The target is a WYL domain-containing protein: MKILAEPIDAIVKFKGKEKPIPYKFRYSDAYGRLQEVRVDRILFCDEIKIAGIRALVYRCQSIVNGVEKLYELKYIVPECRWELYKM

The starting binder is a nanobody, numbered sequentially along its chain: QVQLQESGGGLVQAGGSLRLSCAVSGSSVSDYNVGWYRQAPGKQREFVASIYSDGYIVYRDSVKGRFTISRDNAKNTVYLQMNSLKPEDTAVYYCNAWTNPEDLSDDLEDYWGQGTQVTVSS

Here is the predicted structure of the unmutated complex.
């Protein structure tokens, strides 16, 4: 997977005090087109801390343009924002 | 408990057609995203087609125009109509039903059927 670290818009389910569950996002592809992706599977979620900043990294799988793709979404906890981290 | 039962596989000549069925029991098919995957011997499983709970449909490029996925809620079944079959379509076809986080029901679910063999002879 390639590191992109692209900020994204995401729709996320917060289930009580559990880790947030992303279910849809959009990103700009290599041609500048906005692609809307449904999160089909969350394979795992890890908490990391880099320079004192908590983040959650989700390894996900979806069908994107007819192909199964593995990718990572990152949630930057203190900033309440999401990135398409790797694809 | 949710169970998936595939049927409709078999042996067919190249250029022929088959219709696969994935019957869902234990829940309403309309609550799930449902997809077909296939695996040939010695190869990795690959995506074929899916129909999401909201009706959105996706196909693998190599089957577009030849395969059609559909859902019949009254029969609680998803179909894969496979036309213009080629020897490279030979595989075990698996039905998969899953929920993703967009569903407010709280549970992430992922169910697989046991598969049905499709063999396309030249």
């Amino acid at each position: 997977m390639k590191i992109l670290a692209e900020p994204i818009d995401a729709i996320v389910k917060f289930k009580g005090k559990e880790k947030p569950i992303p279910y849809k996002f959009r990103y700009s592809d290599a041609y500048g087109r906005l692609q809307e992706v449904r999160v089909d599977r969350i394979l795992f979620c890890d908490e990391i801390k880099i320079a004192g900043i908590r983040a959650l990294v989700y390894r996900c799988q979806s069908i994107v343009n007819g192909v199964e793709k593995l990718y990572e979404l990152k949630y930057i906890v203190p900033e309440c924002r999401w990135e398409l981290y790797k694809m | 408990q949710v169970q998936l039962q595939e049927s409709g596989g078999g042996l067919v000549q190249a250029g022929g057609s088959l219709r696969l069925s994935c019957a869902v029991s234990g829940s309403s098919v309309s609550d799930y995203n449902v997809g077909w995957y296939r695996q040939a011997p010695g190869k990795q499983r690959e995506f074929v087609a899916s129909i999401y709970s909201d009706g959105y449909i996706v196909y693998r490029d190599s089957v577009k125009g030849r395969f059609t996925i559909s859902r019949d809620n009254a029969k609680n079944t998803v179909y894969l109509q496979m036309n213009s079959l080629k020897p490279e379509d030979t595989a075990v076809y698996y039905c998969n039903a899953w929920t993703n986080p967009e569903d407010l029901s709280d549970d992430l679910e992922d169910y697989w059927g046991q598969g049905t063999q499709v063999t396309v002879s030249s």

Every structure and binding effect described here is a computational prediction, not a measurement.

What happens when the starting nanobody takes asparagine in place of Val58 in CDR2 and glutamate in place of Asp106 in CDR3?

Result: Computed binding goes down. Val58 rested against the target's Ile63, while Asp106 only grazed its Lys13 and Lys15. A polar amide may be a poor partner for isoleucine, but the variant cannot be placed reliably, and either mutation could be responsible.

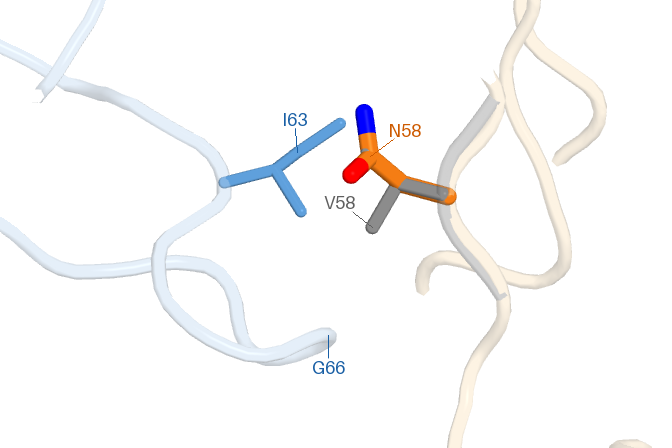
Asparagine in place of Val58, overlaid on the earlier pose near Ile63 and Gly66, with the old side chain gray, the new one orange and target residues blue. In every panel, a dashed line is a polar contact in that particular model; some don't hold up in repeat predictions, and the text doesn't count them.

How does CDR3 fare with arginine in place of Asn100 and serine in place of Asp106?

Result: The pair is predicted to impair binding. Asn100 lay at the edge of the target's Arg38 and Val39. Adding positive charge near that arginine while removing an acid near two target lysines could be unfavorable, though no dependable pose confirms this.

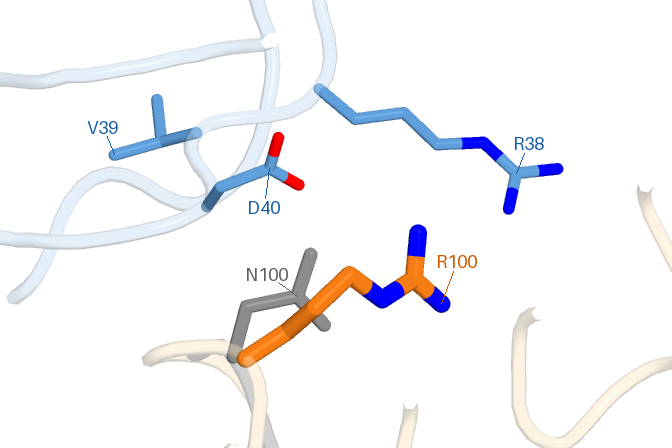
Arginine in place of Asn100, with the target's Arg38, Val39 and Asp40.

What about threonine in place of Asp54 in CDR2, with glycine in place of Asp110 in CDR3?

Result: This is a large predicted loss. The aspartates formed salt bridges with the target's Arg38 and Arg41, respectively. Neither replacement carries a charge, and the binding position becomes uncertain. Their separate effects are unknown.

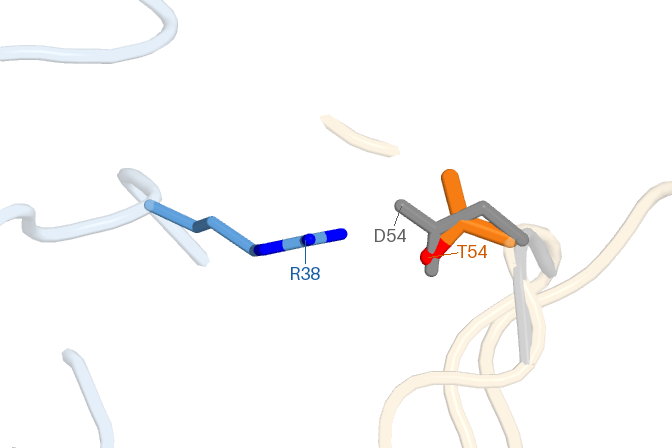
Threonine in place of Asp54, overlaid on the earlier pose near the target's Arg38.

What comes of isoleucine in place of Tyr52 in CDR2 and proline in place of Ser105 in CDR3?

Result: Computed binding falls sharply. Tyr52 lay against the target's Arg38 and Asp40 and hydrogen-bonded to the latter, which isoleucine's side chain cannot do. Ser105 only brushed the target's Lys13, but proline could constrain the loop. No credible pose emerges.

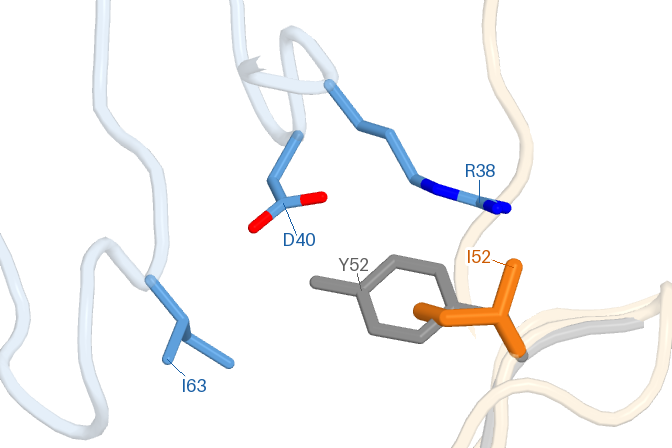
Isoleucine in place of Tyr52, overlaid on the earlier pose near the target's Arg38, Asp40 and Ile63.

And asparagine in place of Tyr52, on its own?

Result: The variant is far less likely to bind, by the model, and its placement is unresolved. Asparagine can hydrogen-bond, but it is short and has no ring. The target's Arg38 and Asp40 probably favor tyrosine's combination of reach, flat surface and hydroxyl.

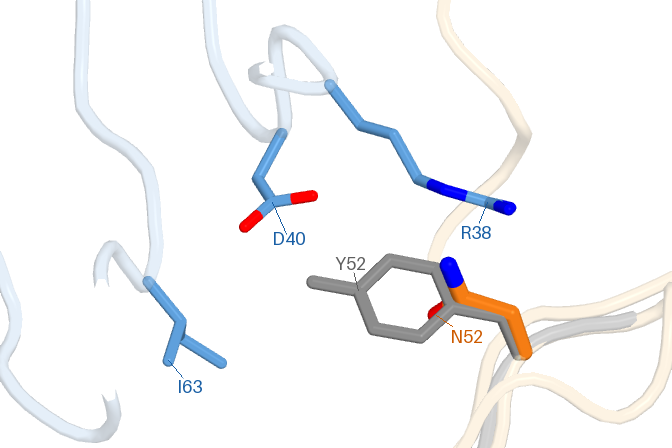
Asparagine in place of Tyr52, overlaid on the earlier pose near the target's Arg38, Asp40 and Ile63.

What does tyrosine in place of Asp103 do in CDR3?

Result: Computed binding is about the same. Both residues make a backbone hydrogen bond with the target's Lys13, which may explain why the side chain matters little. The binder's Val58 loses its packing with the target's Ile63. The mutation is not kept.

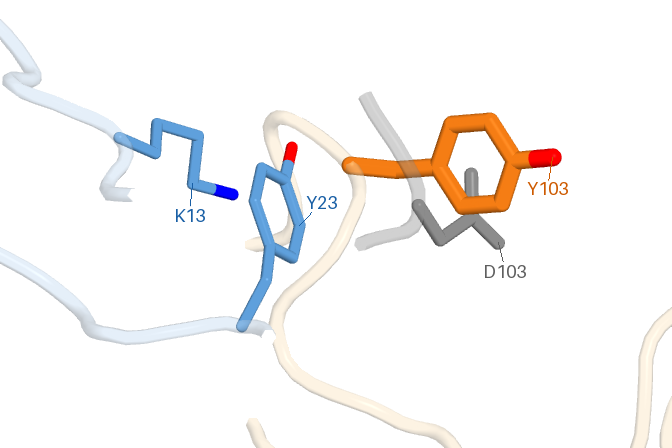
Tyrosine in place of Asp103, with the target's Lys13 and Tyr23.

How about tryptophan in place of Ser105, in the same loop?

Result: It is predicted to weaken binding. Serine had only a glancing contact with the target's Lys13. The bulky indole may crowd the site or disturb the loop, but with no trustworthy pose that remains a guess.

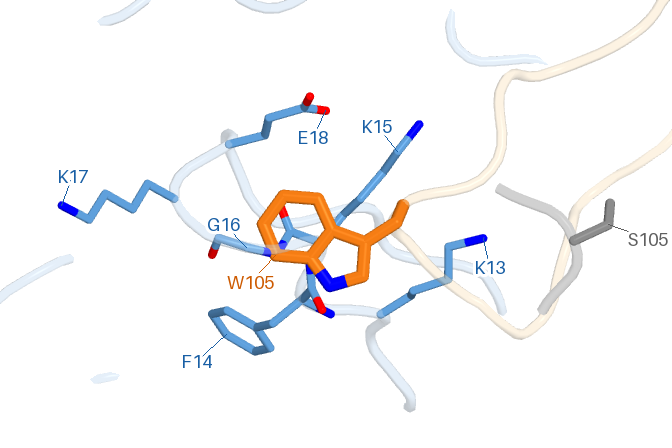
Tryptophan in place of Ser105, overlaid on the earlier pose near the target's Lys13 through Glu18.

What follows from serine in place of Asp110 in CDR3?

Result: Computed binding goes up, and this variant becomes the current lead. The salt bridge with the target's Arg41 gives way to a faint contact, and the binder's Val58 eases off the target's Ile63. These losses do not explain the gain, but they suggest that this salt bridge is dispensable.

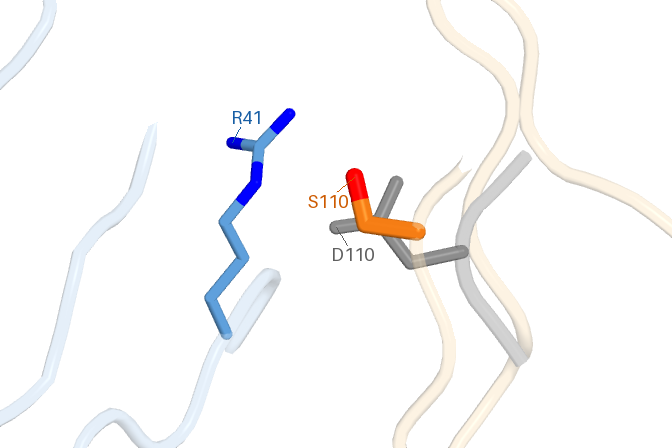
Serine in place of Asp110, with the target's Arg41.

With Ser110 carried forward, what does glutamine in place of Glu102 do in CDR3?

Result: The model predicts a loss. Glutamate lay against the target's Tyr23, which glutamine hardly reaches. The binder's Tyr56 loses its contact with the target's Arg38, and Asp103 its backbone bond with the target's Lys13. New contacts, including a salt bridge from the binder's Asp107 to that lysine, apparently do not compensate. Negative charge may matter at position 102.

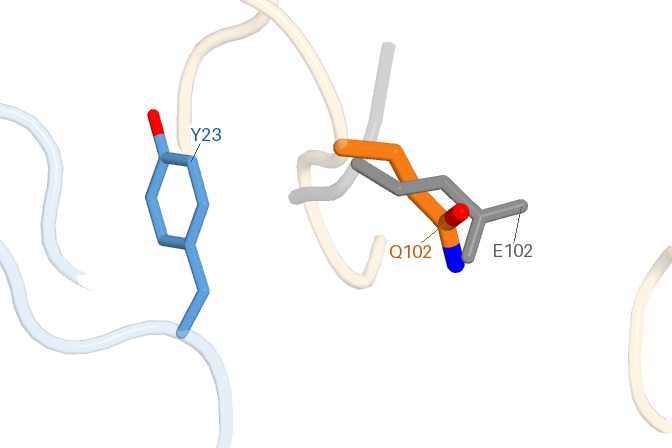
Glutamine in place of Glu102, with the target's Tyr23 and the old binder overlaid on the new pose.

How does the current lead respond to tryptophan in place of Leu108 in CDR3?

Result: It becomes much less likely to bind, by the model. Leucine nestled against the target's Ile42, a natural hydrophobic pairing. Tryptophan may be too large for that space, although the variant's pose is too uncertain to tell.

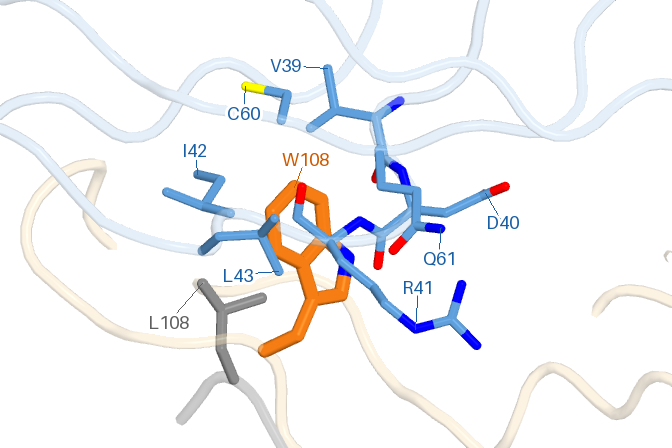
Tryptophan in place of Leu108, overlaid on the earlier pose near target residues including Arg41, Ile42 and Leu43.

What about threonine in place of Val58 in CDR2, plus alanine in place of Trp98 in CDR3?

Result: Together they are predicted to impair binding. Threonine meets the target's Ile63 more fully than valine did, while alanine touches the target's Arg41 instead of covering Asp40 as tryptophan did. The binder's Pro101 picks up Asp40 and its Tyr37 hydrogen-bonds to the target's Gln61, but its Tyr56 leaves Arg38. Losing the broad indole is a plausible, unisolated cause.

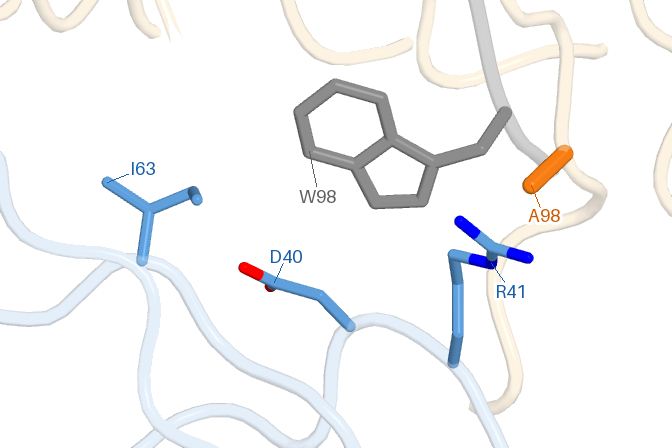
Alanine in place of Trp98, with the target's Asp40, Arg41 and Ile63.

What happens with aspartate in place of Glu102?

Result: This is predicted to strengthen binding, and Asp102 joins Ser110 in the current lead. The pose shifts, and position 102 trades the target's Tyr23 for salt bridges with Lys13 and Lys15, plus a backbone hydrogen bond with Lys15. The binder's Pro101 settles against the target's Val39, Asp40 and Arg41, while hydrogen bonds from the binder's Asn96 and Asp103 disappear. The shorter acid seems to position its charge better.

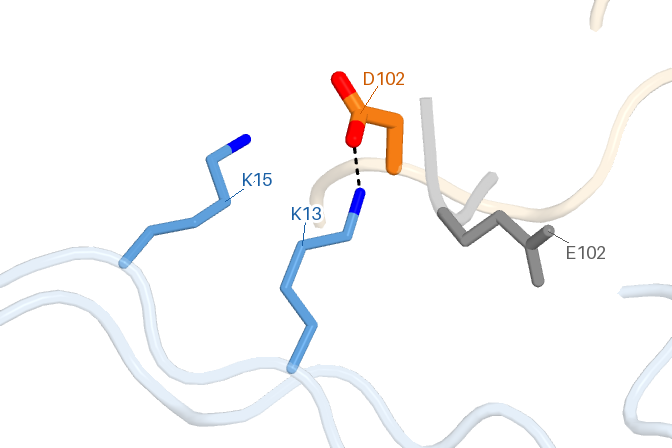
Aspartate in place of Glu102, with the target's Lys13 and Lys15 and the old binder overlaid on the new pose.

What is the effect of arginine in place of Ser50 in CDR2 and isoleucine in place of Leu104 in CDR3?

Result: Computed binding drops steeply. Ser50 skimmed the target's Ile63, whereas Leu104 sat among the target's Lys19, Ile21, Ile42, Cys45 and Tyr58. Isoleucine's earlier branching could misfit this largely hydrophobic pocket, or arginine could crowd Ile63. There is no reliable pose to distinguish them.

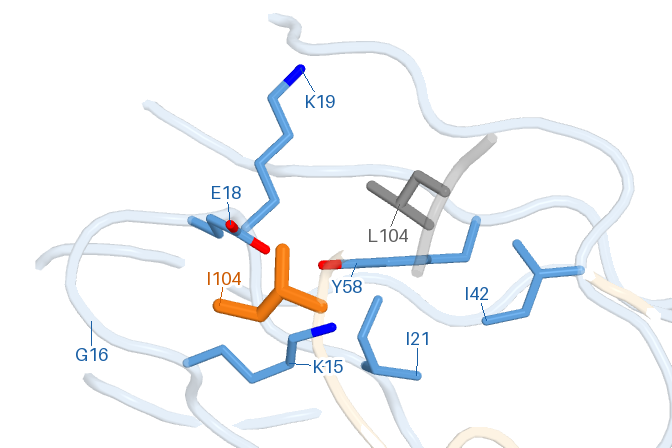
Isoleucine in place of Leu104, overlaid on the earlier pose near target residues including Lys19, Ile21, Ile42 and Tyr58.

How does arginine in place of Asp54 fare in CDR2?

Result: The predicted loss is large, and the model cannot settle on a placement. Aspartate paired with the target's Arg38, so the mutation probably turns attraction into repulsion. The earlier variant with threonine here also fits a need for an acid.

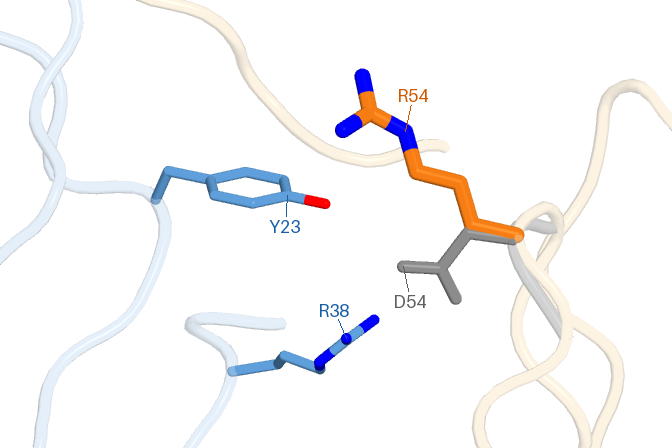
Arginine in place of Asp54, overlaid on the earlier pose near the target's Tyr23 and Arg38.

What about phenylalanine in place of Tyr56 in CDR2, with glutamine in place of Asp102 in CDR3?

Result: The pair is predicted to weaken binding greatly. Tyr56 leaned on the target's Arg38 and Asp102 bridged its two lysines, but neither replacement holds a lasting contact. The pose moves, giving the binder's Tyr37 and Asn96 hydrogen bonds with the target's Arg41 while its Tyr52 and Pro101 lose packing against Asp40. The missing charge is a likely factor, though the missing hydroxyl may also count.

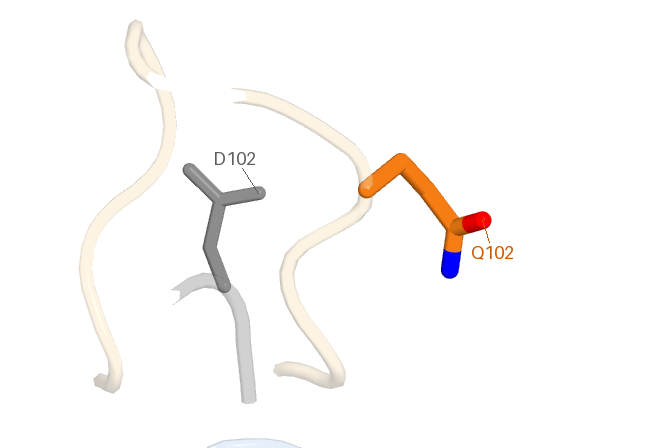
Glutamine in place of Asp102, with the old binder overlaid on the new pose and no target residue close enough to draw.

What comes of isoleucine in place of Val58 in CDR2 and phenylalanine in place of Asn100 in CDR3?

Result: The combination is predicted to improve binding, and both mutations are kept. Isoleucine fits against the target's Ile63, which valine only grazed in the current lead. Asn100 contacted the target's Tyr23, and phenylalanine extends that contact to Arg38 and Val39, although the binder's Pro101 lets go of Val39. Both add nonpolar surface, and neither can be credited alone.

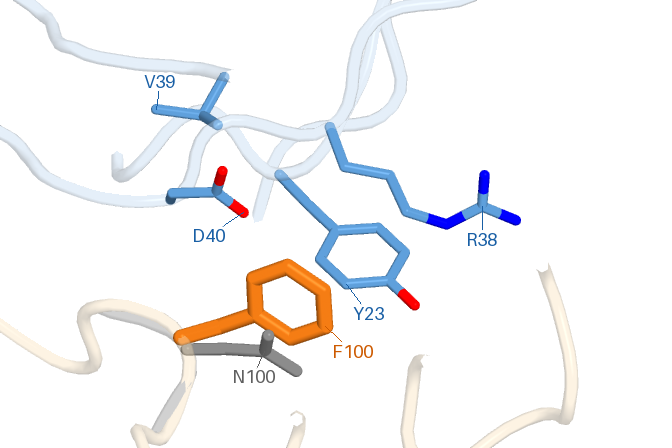
Phenylalanine in place of Asn100, with the target's Tyr23, Arg38, Val39 and Asp40.

The best design overall carries Ile58, Phe100, Asp102 and Ser110. It has a confidently modelled interface and is predicted to bind far better than the start.

Final sequence: QVQLQESGGGLVQAGGSLRLSCAVSGSSVSDYNVGWYRQAPGKQREFVASIYSDGYIIYRDSVKGRFTISRDNAKNTVYLQMNSLKPEDTAVYYCNAWTFPDDLSDDLESYWGQGTQVTVSS

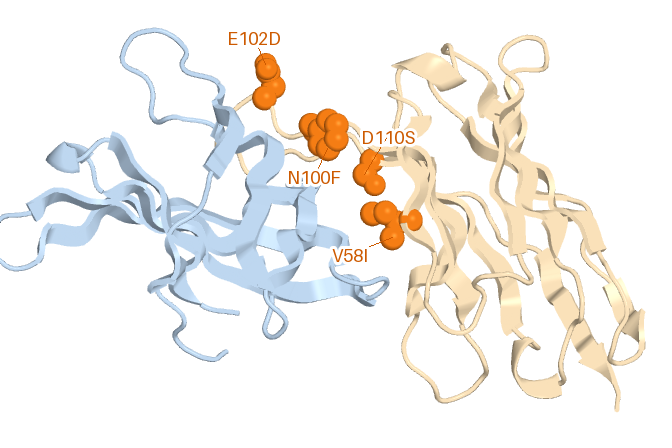
The final complex, with the target pale blue, the binder pale orange and side chains that differ from the start as orange spheres.

For this target, the predictions favor short acids at binder positions 54 and 102, the first facing Arg38 and the second Lys13 and Lys15. They favor tyrosine at 52 against the target's Arg38 and Asp40, and leucine at 108 near its Arg41 and Ile42. Binder Ile58 and Phe100 are favored as a pair, while the case for keeping Tyr56, Trp98 and the pocket-filling Leu104 also rests on double mutations. The untested framework residues Tyr37, Arg45 and Phe47 complete the modelled interface around the target's Ile63, Gly66 and Glu68.

The predictions argue against reversing the binder's charge at 54, neutralizing 102, putting asparagine at 52, or introducing tryptophan at 105 or 108. Position 103 tolerates a very different side chain, and at 110 they prefer serine even at the cost of a salt bridge.